Nanobody substitutions against a Legionella phospholipid binding protein

The surface this nanobody covers on its target, a phospholipid binding protein from Legionella, is made of beta strands, part of a helix and nearby loops. It mixes valines and tyrosines with polar and charged side chains.

Target sequence: MRINLFRKLFLTMIFTLLMGCQGYNAAGGIFNFPLQSSDESLQAAVSETLRNHKLLRDAPLHVEVANGVVYLSGYVKTIRQSDTAAELAGKINGVKYVQNDIVVRK

Starting nanobody: EVQLVESGGGLVQPGGSLTLSCAASGSTFSDYNMAWYRQAPGKKRELVAGIFTDGETLYMDSVKGRFTISRDNAKNSVYLQMNSLRAEDTAVYYCAAQGKDRGYFSASSSYWGQGTLVTVSS

Structure prediction before any mutation:
């Protein structure tokens, strides 16, 4: 059994709750938010995780996600920071691969 | 603990085909997610294709539709069928093994073979 199936289901549930699937009676929801954008939810989760980590919060990092692949770019000062960013991103449910294009400078 | 030996690399013309093989030993092969990575001169090593223990596959967009990864647990082997080869496919190709407890591929936690060179040139 693969963790990615659980991650996909979890992210779908979170996105559905934000878009108001359970709230279809409440809103006539005006959000023009794409419901099937699980990559956007992964991007937000990865970005939040990196921004909150003490080694990475001050580093200018960029996150893009496509089809479960996380693309990391930007700059850090140490190899440890780069490796930490990739490891944290990979542990997020729904991520299948992390392409680490972070540049280590200084 | 896991030892990997790649074979099948060589010189091939653009549009040609090549099959890479990777033989594993030293551990229970069926417990490993397997992948092919490649490294072109002056570039970082990048994932090409992966195959999980349950047979699910992942392909990078640059090779999707041209390359096929497969595994044979009875032979402790993983294969990469490469069709419609292009000059930009020239690289050293590495077999990688990663314990099945991970739900994702990562270069930093993999066991590696020594690589096999693929050259696509006219």
């Amino acid at each position: 059994m693969r963790i990615n199936l659980f991650r996909k289901l979890f992210l779908t549930m979170i996105f559905t709750l934000l878009m108001g699937c359970q709230g279809y009676n409440a809103a006539g929801g005006i959000f023009n938010f794409p419901l099937q954008s699980s990559d956007e939810s992964l991007q937000a989760a990865v970005s939040e995780t990196l921004r909150n980590h003490k080694l990475l919060r001050d580093a200018p990092l960029h996150v893009e996600v496509a089809n479960g692949v996380v693309y990391l770019s930007g700059y850090v000062k140490t190899i440890r920071q780069s490796d930490t960013a990739a490891e944290l991103a990979g542990k997020i449910n729904g991520v299948k691969y992390v392409q680490n294009d972070i540049v280590v400078r200084k | 603990e896991v030892q990997l030996v790649e074979s099948g690399g060589g010189l091939v013309q653009p549009g040609g085909s090549l099959t890479l093989s990777c033989a594993a030993s030293g551990s229970t092969f069926s417990d490993y997610n397997m992948a092919w990575y490649r490294q072109a001169p002056g570039k970082k090593r990048e994932l090409v294709a992966g195959i999980f223990t349950d047979g699910e596959t992942l392909y990078m967009d640059s090779v999707k539709g041209r390359f096929t990864i497969s595994r044979d647990n009875a032979k402790n082997s993983v294969y990469l069928q490469m069709n419609s080869l292009r000059a930009e496919d020239t690289a050293v190709y590495y077999c990688a093994a990663q314990g099945k407890d991970r739900g994702y591929f990562s270069a930093s936690s993999s066991y590696w073979g020594q690589g096999t060179l693929v050259t696509v040139s006219s």

Every structure and every effect on binding described here comes from computation, not experiment. Residues are numbered sequentially along each chain, not by an antibody scheme. Each variant is built on and compared with the baseline, the best design up to that point.

The starting nanobody has no reliable placement on the target, so its F52, in CDR2, has no assignable contacts. Briefly: F52->D and binding?

Prediction: No appreciable effect. The placement stays uncertain, leaving no contacts to explain why a small acid can stand in for an aromatic ring. The baseline keeps F52.

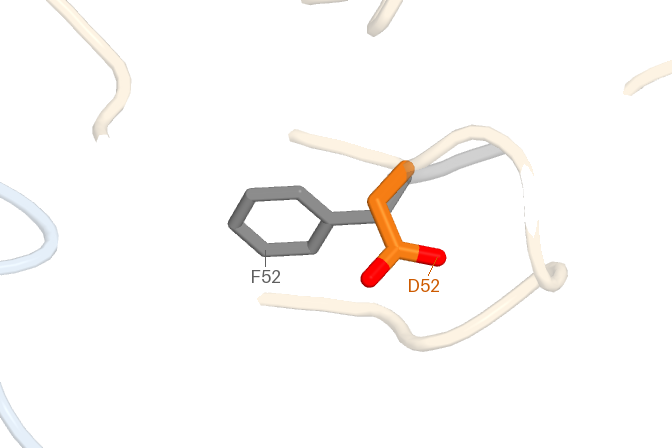
F52->D is superimposed with the old side chain gray and the new one orange; target residues, blue in close-ups, are too distant to be drawn here. Here and below, any dashes link polar atoms that lie close in one sampled model; the discussion ignores those that don't recur across predictions.

Binder F52, D54 and L58 all lie in CDR2, with no established partners. Would one anticipate the F52->L/D54->E/L58->I variant to bind the target less well than the baseline?

Prediction: Yes, weaker binding is anticipated, and the variant is dropped. Each substitution preserves hydrophobicity or charge, but the complex remains undefined and none can be blamed individually.

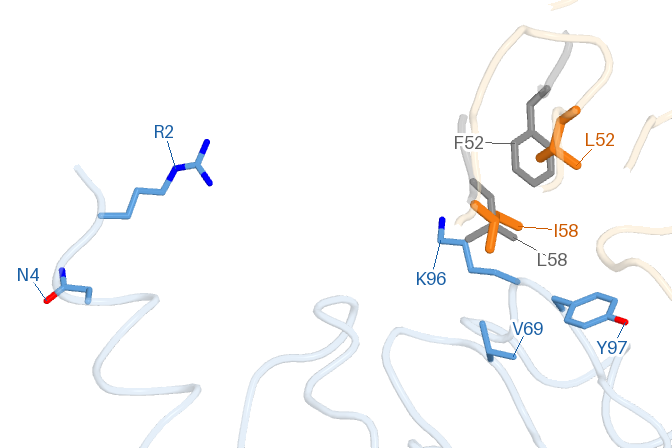
L58->I and F52->L appear with target R2, N4, V69, K96 and Y97.

Binder L58, still without an assigned contact, now changes alone. Is L58->D a gain-of-affinity substitution?

Prediction: No, it reduces predicted affinity, so leucine stays. No dependable contacts emerge, though a short, charged side chain may be a poor substitute for leucine's nonpolar surface.

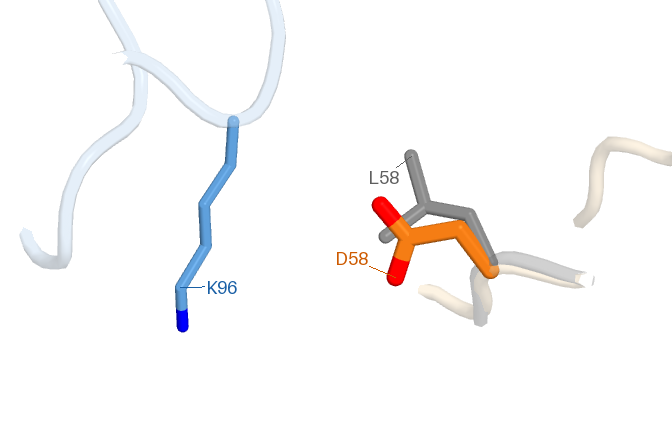
L58->D is overlaid beside target K96.

Tryptophan puts a large aromatic ring at that same CDR2 position. Does the L58->W variant gain or lose affinity for the target?

Prediction: It loses modelled affinity and is set aside, again with no settled placement. Since both aspartate and tryptophan fare worse, leucine's size and shape may matter as well as its hydrophobicity.

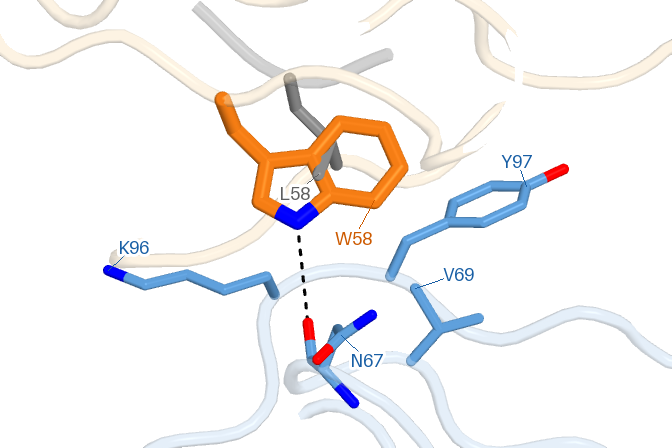
L58->W is shown with target N67, V69, K96 and Y97.

Binder Y104 sits in CDR3, and its partners in the starting design are unknown. In short, what does Y104->T do to binding?

Prediction: Essentially nothing. Threonine keeps a hydroxyl and gives up the ring, but the nanobody's position is still too uncertain to interpret the exchange. Tyrosine stays.

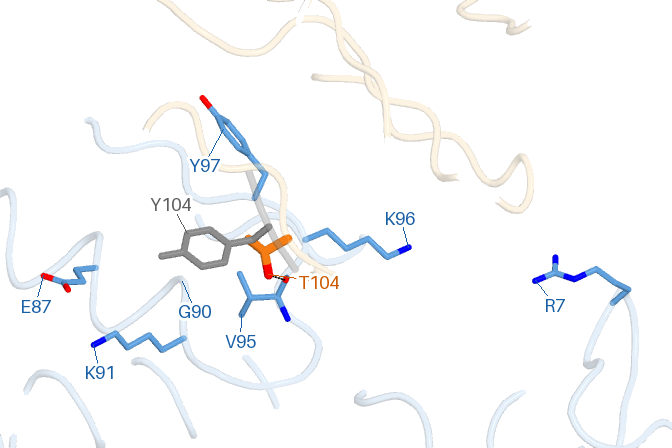
Y104->T appears with target R7, E87, G90, K91, V95, K96 and Y97.

CDR2 residues F52, E56 and L58 have no defined contacts in the baseline. Would one expect the F52->Q/E56->Q/L58->Q variant to bind less well?

Prediction: Yes, weaker binding is expected, and the baseline stands. Two hydrophobic groups and a negative charge disappear together, with no clear complex to show which matters. The result fits the other losses involving L58 without isolating that position.

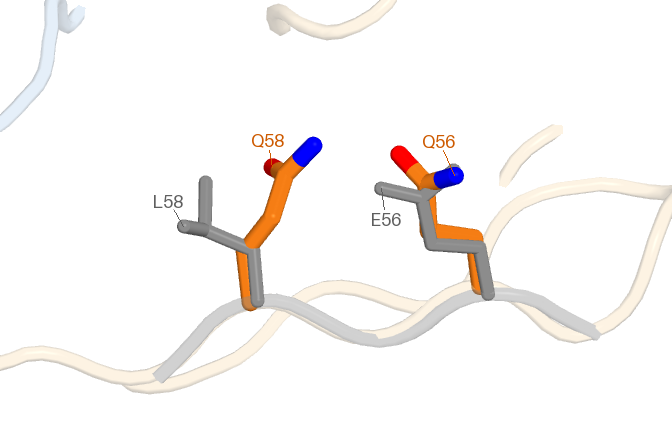
L58->Q and E56->Q are overlaid, with no target residue near enough to draw.

Aspartate places a short acid at binder position 104, where tyrosine's partners remain undetermined. Does Y104->D bring a gain in affinity?

Prediction: No, computed affinity falls, and the substitution is discarded. There are no trustworthy contacts to explain this. Threonine is tolerated here, so loss of the ring alone seems an unlikely cause.

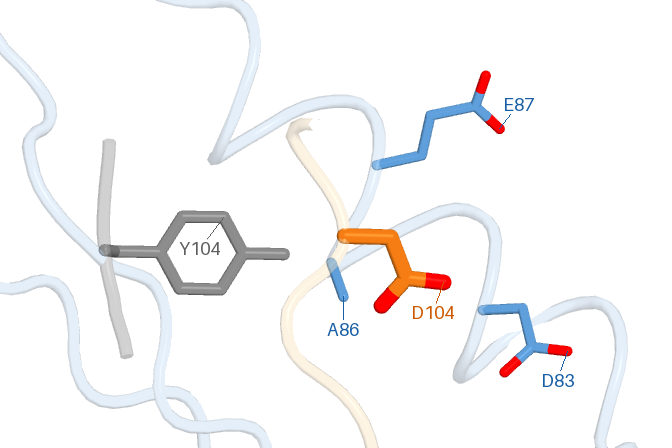
Y104->D is superimposed near target D83, A86 and E87.

Glutamate offers the same charge at that position on a side chain one carbon longer. Does Y104->E gain or lose affinity?

Prediction: Neither; predicted affinity is about unchanged, and tyrosine is retained. The placement is still unresolved, but the comparison suggests that aspartate's short reach or backbone preferences, more than its charge, account for its penalty.

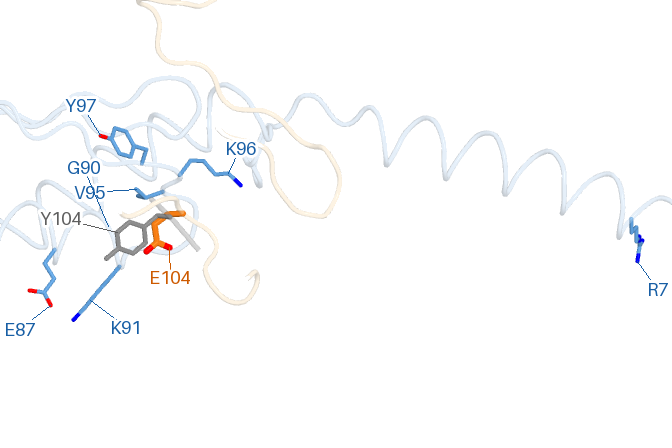
Y104->E is drawn with target R7, E87, G90, K91, V95, K96 and Y97.

Binder A107, farther along CDR3, also has no identifiable partner. Briefly: A107->M and binding?

Prediction: Little or no effect. The longer, flexible hydrophobic side chain does not settle the nanobody onto the target, and the baseline keeps alanine.

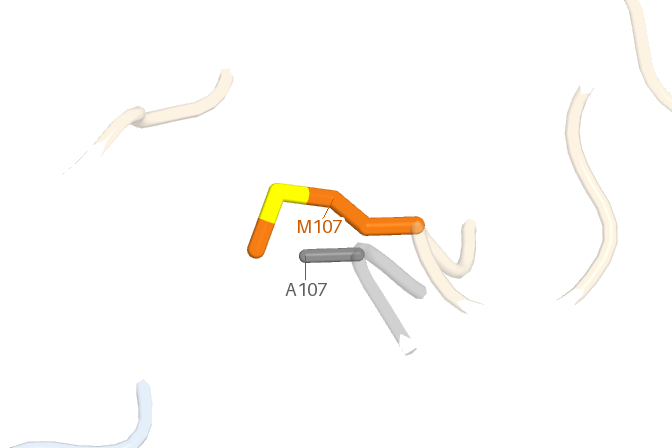
A107->M is shown with no target residue in drawing range.

Binder F105 is an aromatic CDR3 residue whose contacts are likewise undefined. Would one anticipate weaker binding from the F105->I variant?

Prediction: No; one would anticipate far better binding, and this becomes the baseline. The nanobody now has a well-defined placement, in which I105 forms a backbone-to-backbone hydrogen bond with target K96 and rests against target Y97. Isoleucine branches at its beta carbon and favors an extended backbone, so it plausibly helps CDR3 line up beside the target strand while supplying a compact surface for the tyrosine ring.

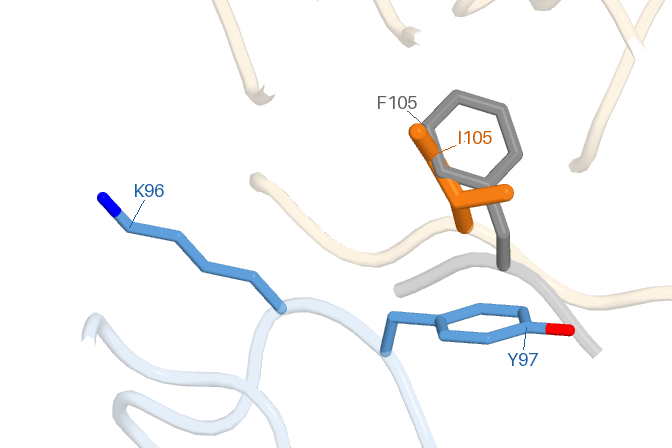
F105->I appears with target K96 and Y97.

In this baseline, binder R102 in CDR3 hydrogen-bonds to the backbone of target G90. Is R102->I a gain-of-affinity substitution?

Prediction: No, it sharply reduces modelled affinity and is not kept. The defined placement is lost. An isoleucine side chain cannot donate a hydrogen bond, so this version of the loop may depend on arginine's link to the target helix.

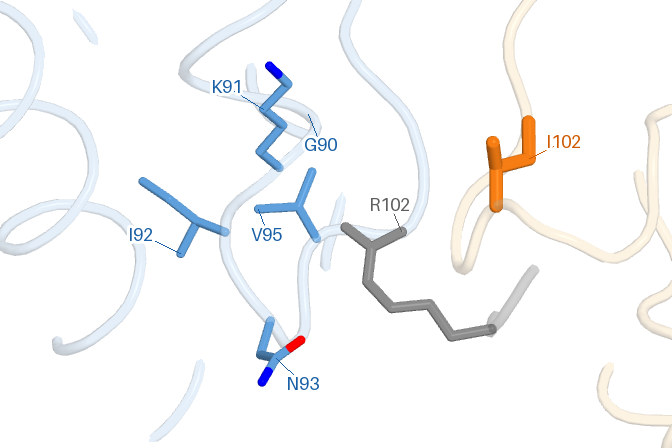
R102->I is overlaid near target G90, K91, I92, N93 and V95.

Alongside R102's bond to target G90, binder Y104 lies against target G90, V95, K96, Y97 and V98, while binder I105 engages target K96 and Y97. Does the R102->K/Y104->F/I105->V variant gain or lose affinity?

Prediction: It loses a great deal of predicted affinity, and the baseline stands. The nanobody no longer docks in a reliable way. Although each substitution is conservative, together they remove a guanidinium group, a hydroxyl and some hydrophobic bulk from a segment that probably needs a close fit. Their separate effects are unknown.

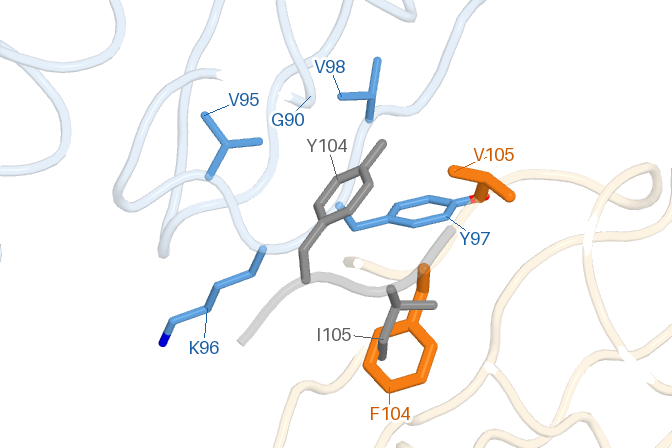
Y104->F and I105->V are superimposed with target G90, V95, K96, Y97 and V98.

Binder A107, two residues beyond I105, makes no persistent contact with the target. In brief, how does A107->P affect binding?

Prediction: It improves computed binding, and P107 joins I105 in the baseline. Proline makes no persistent contact in this variant either, so contacts do not explain the gain. Its ring restricts the backbone and may help hold CDR3 in a useful shape, which the methionine tried earlier would not be expected to do.

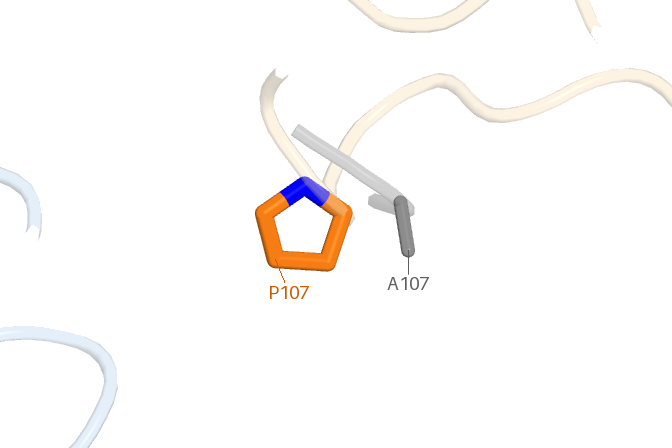
A107->P is drawn without target residues, as none is close enough.

With P107 present, binder R102 no longer holds a steady contact with the target. Would one expect R102->I to bind less well than this baseline?

Prediction: Yes, weaker binding is expected, so the variant is passed over. I102 finds no lasting partner, and binder Y104 loses its contacts with target V95 and Y97. Position 102 may therefore influence the loop's shape even when it has no direct hold on the target.

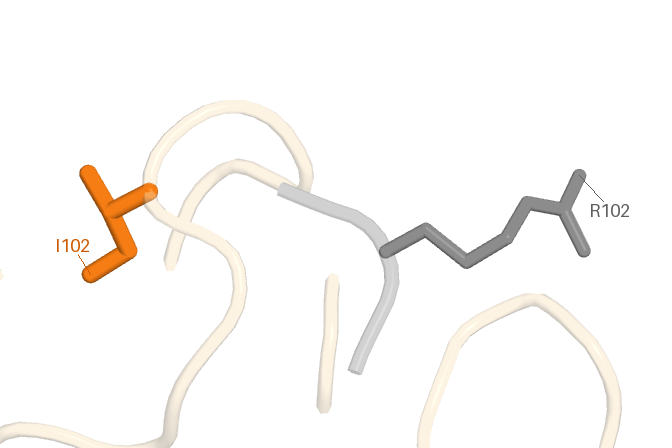
R102->I is overlaid, with no target residue close enough to include.

Binder Q98 and G99 lie at the start of CDR3 and, like R102, have no consistent target contact. Does Q98->T/G99->P/R102->I bring a gain in affinity?

Prediction: Yes, predicted affinity improves greatly, and all three substitutions enter the baseline. Contacts do not explain it: none of the new residues touches the target consistently, and binder Y104 again loses target V95 and Y97, so those two contacts appear dispensable.

A beta-branched threonine and a proline in place of flexible glycine may organize the loop, lowering the cost of adopting its bound shape. Because R102->I alone is unfavorable, the other two substitutions probably outweigh it or change its setting, but neither can be credited separately.

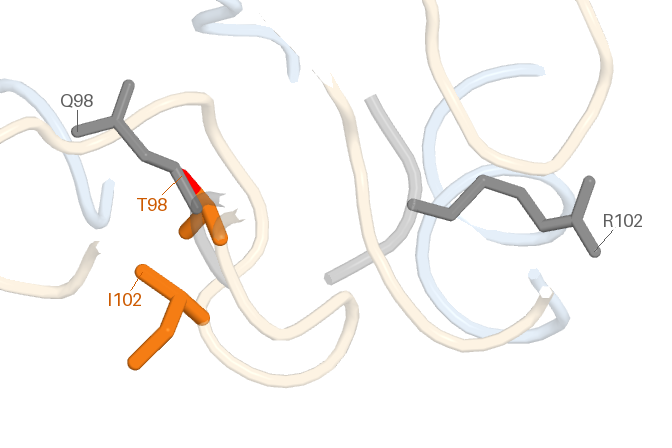
R102->I and Q98->T are superimposed, with no target residue in range.

Binder D54 in CDR2 has no regular partner on the target. Does the D54->E variant gain or lose affinity?

Prediction: Neither; modelled affinity is about the same, and aspartate stays. Glutamate gains no regular partner, so extending the same charge by one carbon probably changes little at the interface.

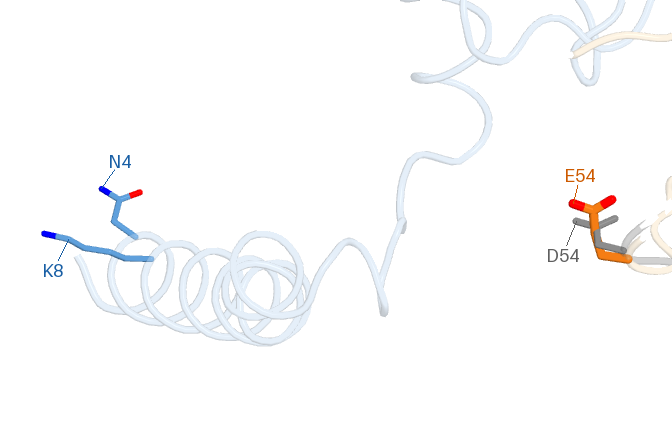
D54->E appears with target N4 and K8.

Binder N33 sits in CDR1, without a sustained target contact. Briefly: N33->P and binding?

Prediction: It severely impairs computed binding and is rejected. P33 makes no sustained contact, and binder framework residue M60 loses its packing against target Y71. Proline removes a backbone hydrogen-bond donor and limits backbone angles, so it may distort the structure supporting the binding face.

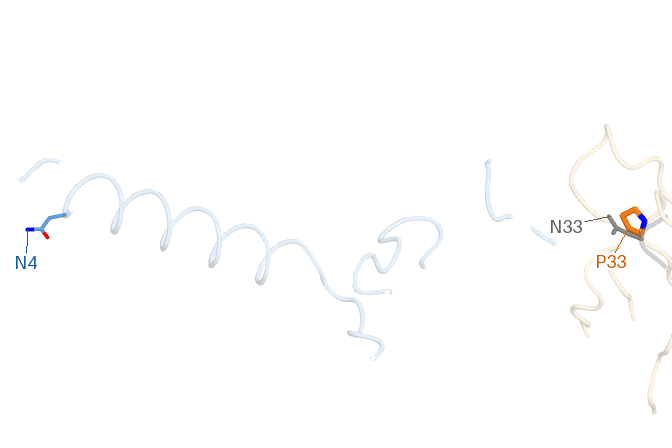
N33->P is shown with target N4.

Binder D101 in CDR3 does not engage the target steadily. Would one anticipate the D101->G variant to bind less well than the baseline?

Prediction: No, comparable binding is anticipated, and the baseline is unchanged. Glycine adds no contact, while binder L58 loses its contact with target K96. Neither the acid nor that one packing contact seems essential here.

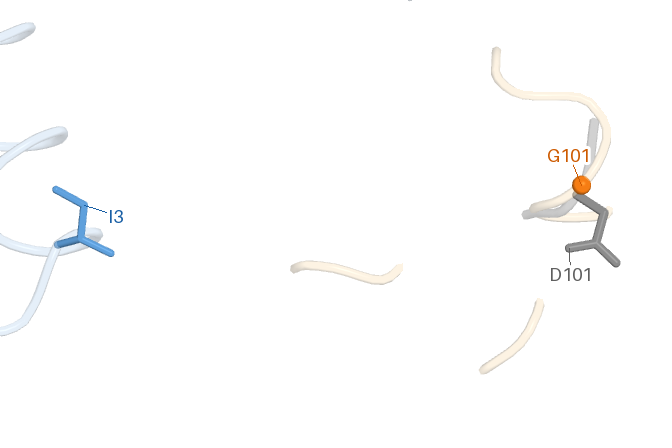
D101->G is drawn with target I3.

Histidine puts a polar ring at CDR1 position 33, where the binder's asparagine has no lasting target partner. Is N33->H a gain-of-affinity substitution?

Prediction: No, predicted affinity is essentially unchanged, and asparagine stays. H33 gains no steady contact, binder L58 loses target K96, and binder M60 loses target V69 and Y71. Since the Y71 contact can go without a penalty, proline's effect at this position more likely comes from the backbone.

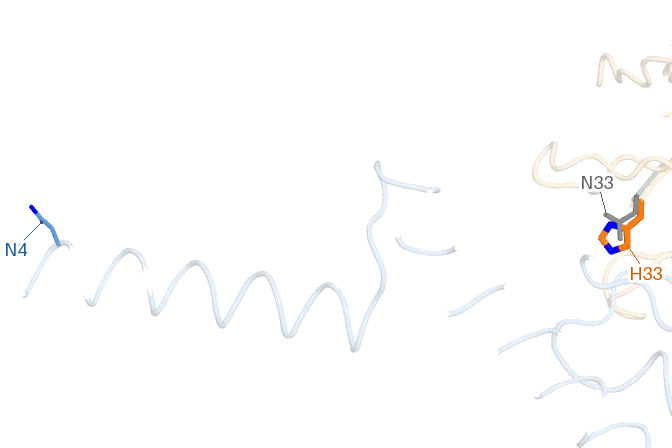
N33->H appears with target N4.

The best design overall carries Q98->T/G99->P/R102->I/F105->I/A107->P. It is predicted to bind far better than the start, with a confidently modelled interface.

Final nanobody: EVQLVESGGGLVQPGGSLTLSCAASGSTFSDYNMAWYRQAPGKKRELVAGIFTDGETLYMDSVKGRFTISRDNAKNSVYLQMNSLRAEDTAVYYCAATPKDIGYISPSSSYWGQGTLVTVSS

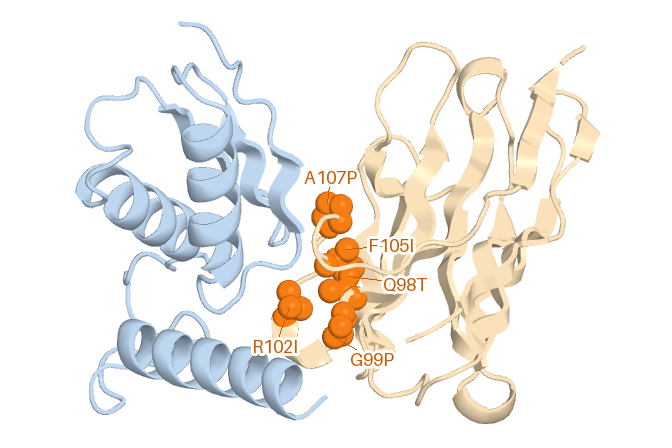
The whole final complex shows the target in pale blue, the binder in pale orange and the side chains that differ from the start as orange spheres.

What does this target want from a binder? The predictions favor a CDR3 that lies along target K96 and Y97. Binder position 105 does much better with isoleucine than with phenylalanine, bonding through its backbone to K96 and packing against Y97. Beside it, the binder's aromatic Y104 covers target G90, K96 and V98, and in the final model binder P107 also meets target Y97. Residues that restrain the loop appear useful too: proline at 107, and T98, P99 and I102 as a set.

Around that core, the model uses hydrophobic side chains, with binder L47 against target Y97, binder F52 and L58 against target K96, and binder L58 and M60 against target V69. M60 also reaches target Y71. Two salt bridges pair binder E56 with target K96 and binder K44 with target D101. None of these surrounding positions is varied in a well-placed complex, so their individual worth is uncertain.

The predictions disfavor proline at binder position 33, isoleucine at 102 without the accompanying changes at 98 and 99, and the combined R102->K/Y104->F/I105->V substitution. More tentatively, because the evidence comes from the poorly placed starting design, they also favor keeping leucine at 58 and avoiding aspartate at 104.